Target, a rubrerythrin diiron-binding domain-containing protein from Thermoproteaceae: MSLERVLSAIRAVLARELVERGLGVNETARLLGLTPAAVSMYLSGKRGGELVNVLTSDERIMSLIKSHAEMFADAAKRGARGPIDLTELAKVVSNILAQKSPEVELEELIQTRIRLEQETATRAMAYSYKVRNPLVRALFMQIATDSLRHAEILTMILDYLSGRLKADELGITVEELETLAQEESSMRESIADLYKLGDPVLRALILSIELDEQKHYQLVKTLQLTLRRSS

Starting design, an 88-residue minibinder: RKPLHLTRDERLHNAKFFREAAGFLKAQGWLPDSYEVDVDDSVTNEQVADLFDEFFAIFRKVLREHPGSEQAAVFYRLLQHPYRVAAR

The site was a largely helical face of the target. It combined a nonpolar stretch (A121, M125, Y129, M141, L148) with polar neighbors such as Q118, T122, S128 and T155 and the acidic E152 and D159. Nothing here was measured: every structure and binding effect is a computational prediction.

Each mutant was compared with the template, meaning the best design up to that point. The first template was the starting design, which could not be placed reliably on the target.

E20->M, in the binder's first helix, was disfavored by the calculation. It replaced an acid with a flexible nonpolar chain, but neither version had a dependable pose, so contacts offered no explanation.

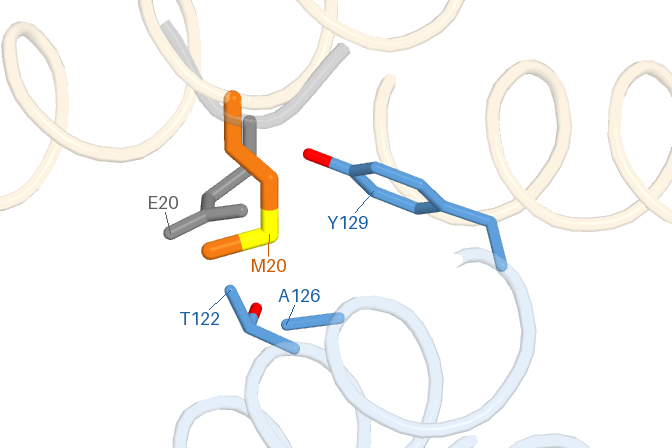
E20->M with target T122, A126 and Y129, showing the old side chain in gray, the new one in orange and target residues in blue. Each close-up shows one of several predicted models, with close polar atoms joined by dashes; the discussion ignores those that don't recur across predictions.

For Q71->V, in the third helix, the predicted effect was negative. Valine gave up the reach and hydrogen bonding of glutamine, and the binder's position remained uncertain.

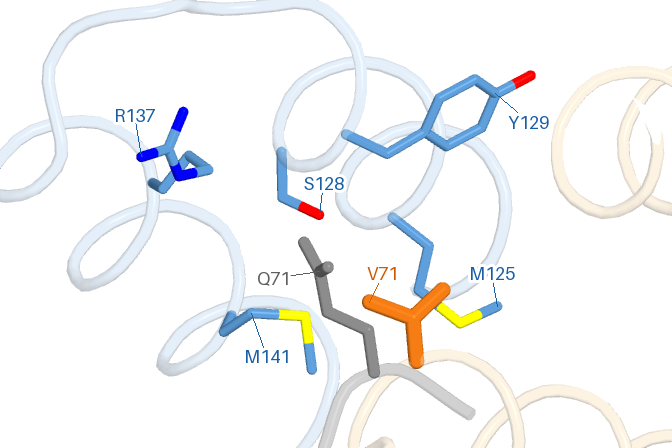
Q71->V with target M125, S128, Y129, R137 and M141.

With F24->Q, predicted affinity fell. The first helix lost an aromatic ring and gained a polar amide, again with no trustworthy interface to interpret.

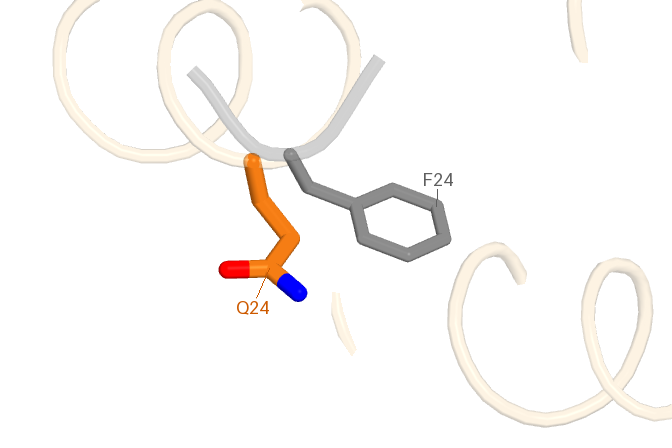
F24->Q, with the old binder overlaid on the new pose and no target residue near enough to draw.

The calculation disfavored F24->W/Q71->Y. Putting larger aromatic side chains at both positions did not settle the pose, and their effects could not be separated.

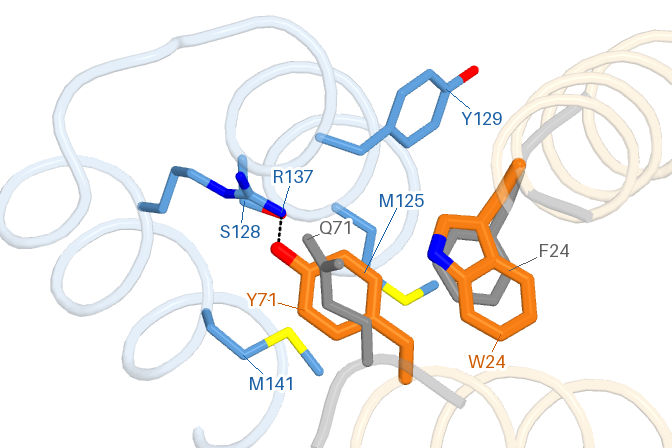
F24->W/Q71->Y with target M125, S128, Y129, R137 and M141.

E70->V had a negative predicted effect. This substitution traded a third-helix carboxylate for a short, branched hydrophobe, and the docking stayed unresolved.

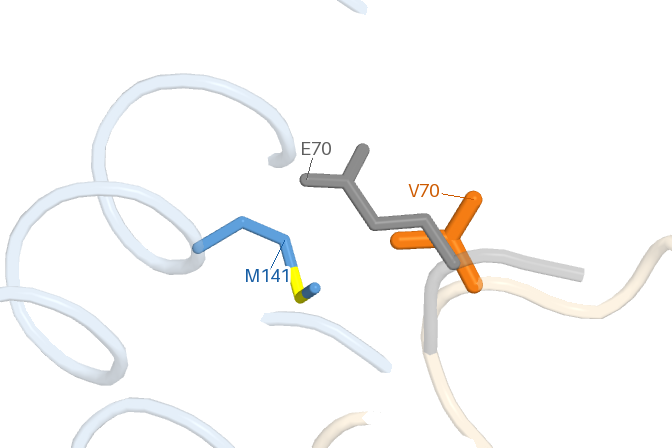
E70->V with target M141.

R8->Q was favored by the calculation and became the template. The binder now took up a defined pose, with its first and third helices against the target. Yet Q8, in the first helix, made no persistent contact with the target, so the benefit of removing this positive charge was presumably indirect.

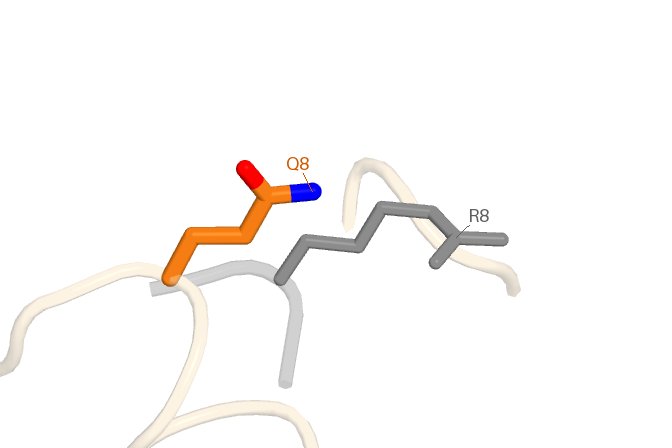
R8->Q, with no target residue near enough to draw.

Predicted affinity fell sharply with E70->D/R77->H. In the template, binder E70 lay against target M141, while binder R77 rested on L148 and formed a salt bridge with E152. The mutant could no longer be placed reliably. Both replacements were shorter, and histidine is mostly neutral, so lost reach or lost charge could have been responsible.

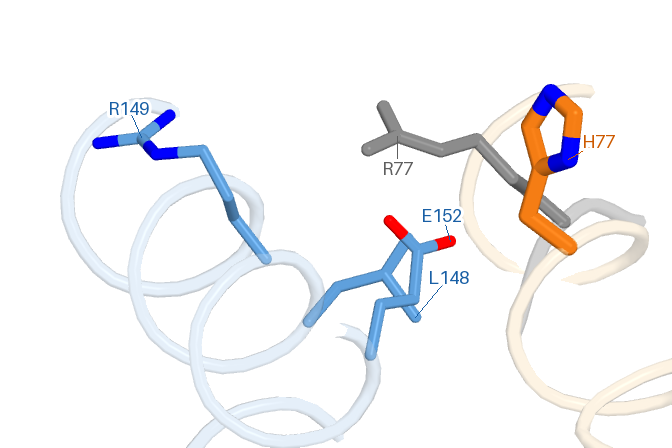
R77->H with target L148, R149 and E152.

P82->Q had a strongly positive predicted effect and was carried forward. The proline, in the third helix, had only grazed target Q118. Glutamine settled against that residue, and binder V85 gained a contact with target I114. Proline lacks the backbone NH needed for helical hydrogen bonding, so replacing it may have let this end of the helix seat better.

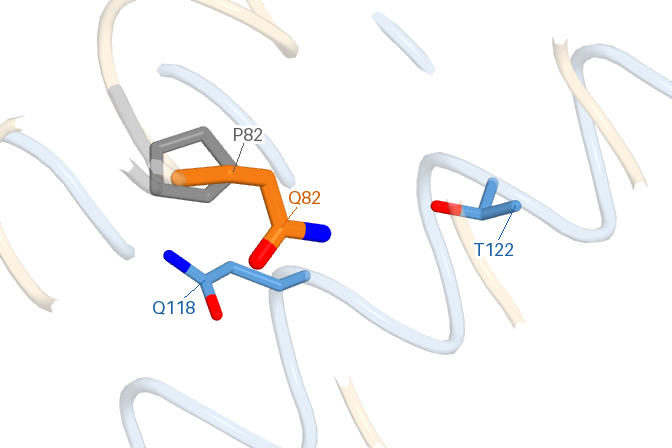
P82->Q with target Q118 and T122.

F17->L/L78->P was strongly disfavored by the calculation. Binder F17 had leaned on target T122 from the first helix, and L78 had nestled among A121, T122 and L148 from the third. The mutant lost its defined pose. A proline within the contact helix was a natural suspect, although the smaller side chain at 17 could also have contributed.

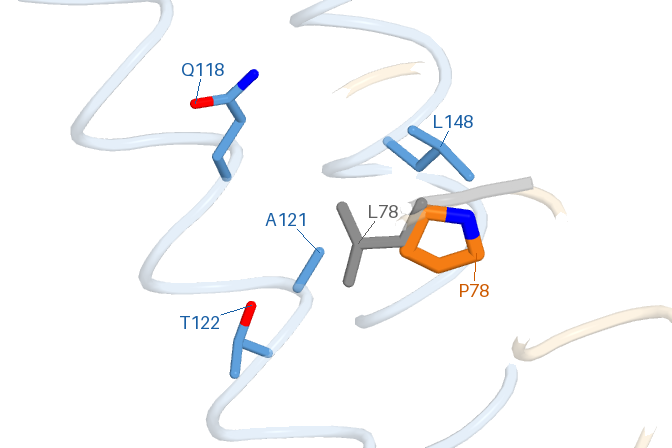
L78->P, overlaid on the earlier design's pose, with target Q118, A121, T122 and L148.

With L78->F, predicted affinity dropped steeply. The ring kept leucine's partners and also reached target Q118 and M125. In the first helix, however, H13 lost its packing and hydrogen bond with target E119, and F17 came away from T122. The extra bulk apparently propped that helix off the surface, so a local gain in contact came at a cost to the wider interface.

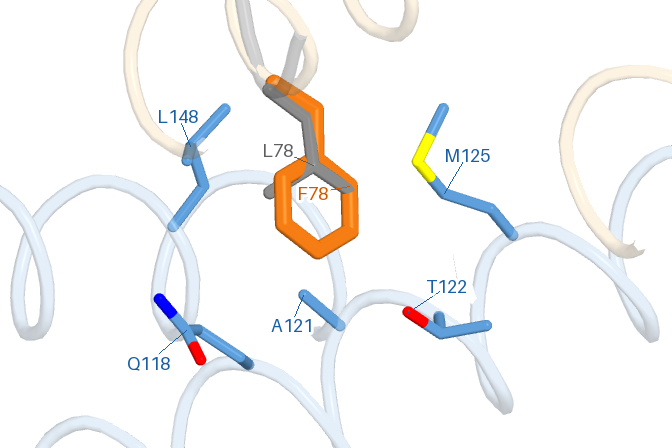
L78->F, with the old binder overlaid on the new pose, beside target Q118, A121, T122, M125 and L148.

The predicted effect of Q71->T was negative. Binder Q71 had touched target M125, Y129 and M141 while hydrogen bonding to both the side chain and backbone of S128. Threonine retained only the M125 contact. It was polar, but probably too short to reach the serine.

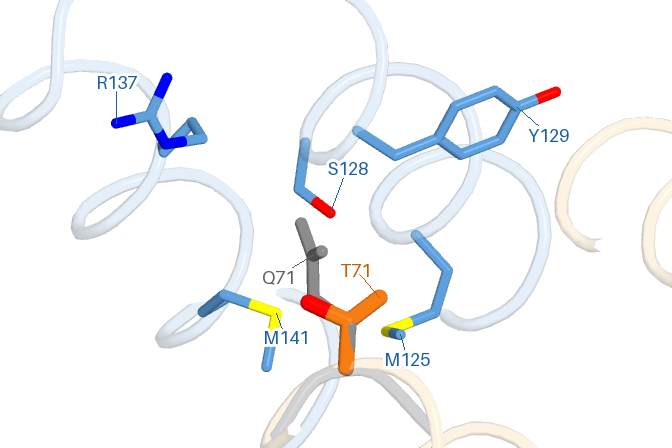
Q71->T with target M125, S128, Y129, R137 and M141.

E20->K was disfavored by the calculation. Lysine lay against target T122 just as glutamate had, but brought a positive charge close to target R123. Repulsion was the likely penalty here, and the earlier methionine result was at least consistent with a preference for an acid.

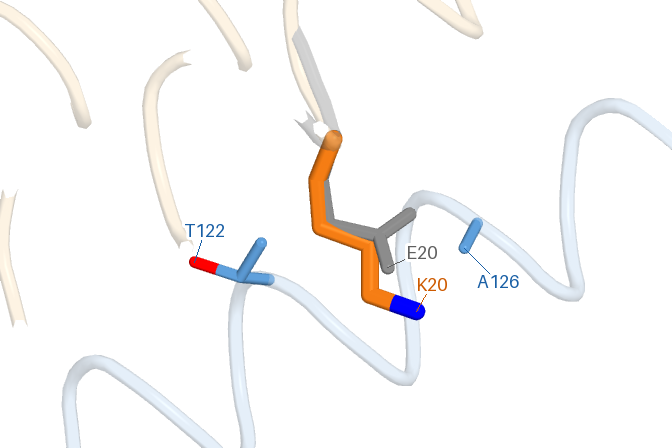
E20->K, with the old binder overlaid on the new pose, beside target T122 and A126.

Q71->N brought a large fall in predicted affinity. Asparagine kept the amide and was just one methylene shorter, yet it touched only M125 and lost the bonds to S128. The changes spread through the binder: F17 left target T122, F75 left target Y129, and the F24 backbone lost its hydrogen bond to that tyrosine. Glutamine's combination of length and polar tip thus seemed to anchor this end of the interface, and none of the other replacements at 71 had matched it.

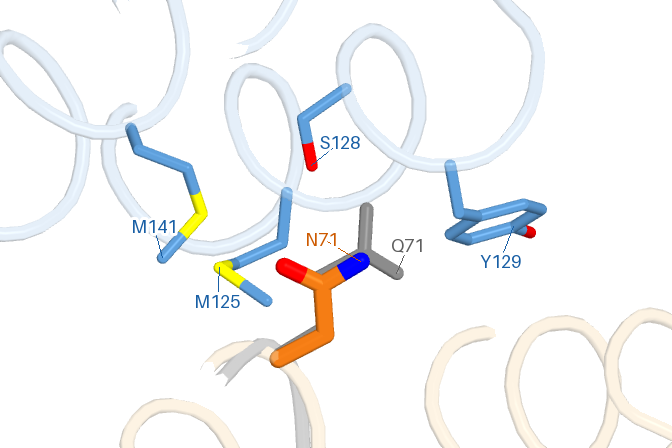
Q71->N, with the old binder overlaid on the new pose, beside target M125, S128, Y129 and M141.

For F75->K/V85->A, the predicted effect was strongly negative. Binder F75 had covered target M125 and Y129, and V85 had met I114 at the far end of the third helix. No dependable pose survived. Putting a charge on a nonpolar patch and trimming a hydrophobic contact were both plausible costs, but neither was tested alone.

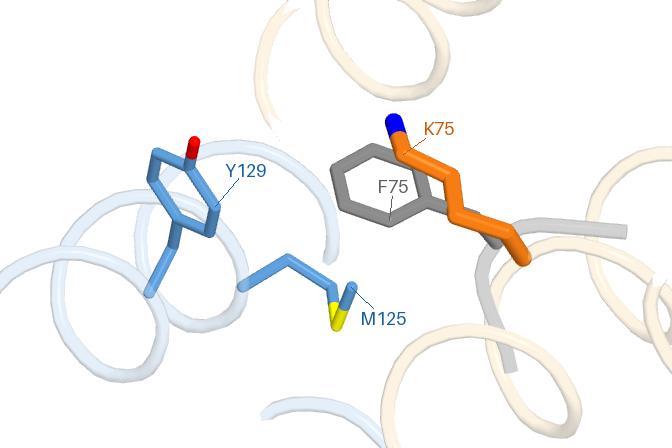
F75->K with target M125 and Y129.

The calculation strongly favored H81->Q/Q82->F, which became the template. Like the histidine, binder Q81 hydrogen bonded to target Q118, T155 and the A151 backbone, and lay against L148, A151 and E152. It no longer packed against Q118, while F82 maintained the contact that Q82 had made there. Binder H13 lost its hydrogen bond to E119. These contacts did not account for so large a gain. A better-fitting amide at 81 or a broader nonpolar surface at 82 might have helped, but neither substitution could be credited separately.

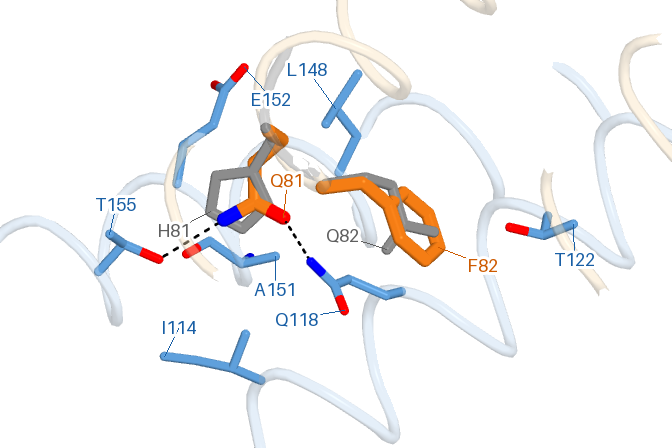
H81->Q/Q82->F, with the old binder overlaid on the new pose, beside target I114, Q118, T122, L148, A151, E152 and T155.

L78->F/R84->K lowered predicted affinity greatly. In the template, L78 still sat among target A121, T122 and L148, and R84 lay along T155 and formed a salt bridge with D159. The mutant's placement was uncertain. Phenylalanine at 78 had already been costly by itself, so this result said little about whether lysine could stand in for arginine.

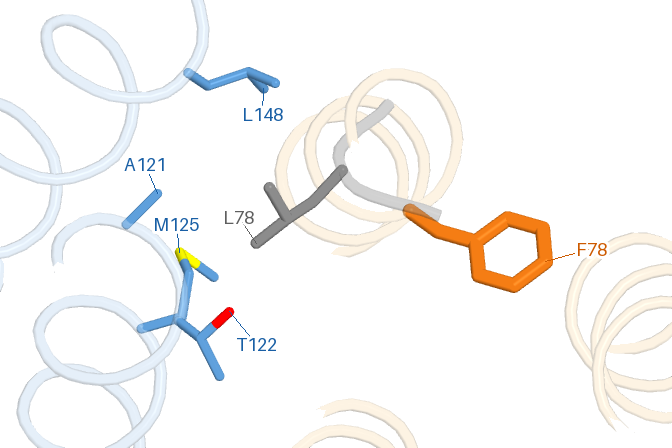
L78->F, overlaid on the earlier design's pose, with target A121, T122, M125 and L148.

The best design overall carried R8->Q/H81->Q/P82->F relative to the start, and it was far more favored by the calculation, with a confidently modelled interface.

Final sequence: RKPLHLTQDERLHNAKFFREAAGFLKAQGWLPDSYEVDVDDSVTNEQVADLFDEFFAIFRKVLREHPGSEQAAVFYRLLQQFYRVAAR

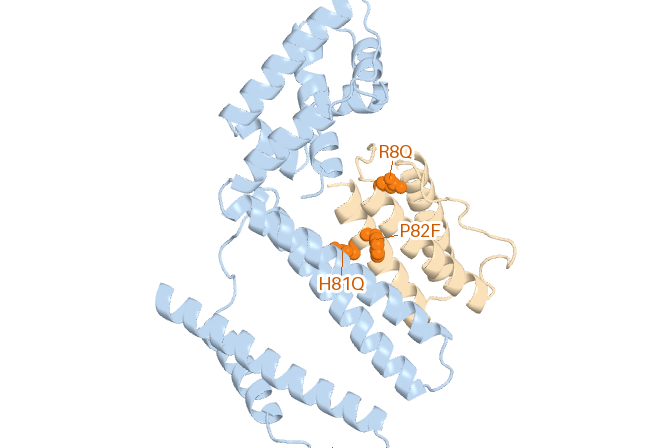
The final complex, with the target in pale blue, the binder in pale orange and side chains that differ from the start as orange spheres.

On this target, the predictions favored a binder whose third helix carried most of the interface. That meant a long polar glutamine at 71 to reach target S128, nonpolar V74 and F75 over M125, and a leucine-sized side chain at 78. Farther along, it meant a hydrogen-bonding glutamine at 81 paired with phenylalanine at 82 beside target Q118, and V85 against I114. Binder R77, R84 and R88 answered the target's acidic E152, D159 and E50, although none was tested in isolation. The first helix gave support, with E10 paired to target R5 and R115, H13 bonded to Q118, F17 and E20 at T122, and F24 at Y129. Away from the contacts, glutamine was preferred to arginine at 8.

The predictions argued against shortening residue 71, enlarging residue 78, placing a positive charge at 20 near target R123, or keeping proline at 82. Less directly, they also warned against proline at 78 and a charge at 75.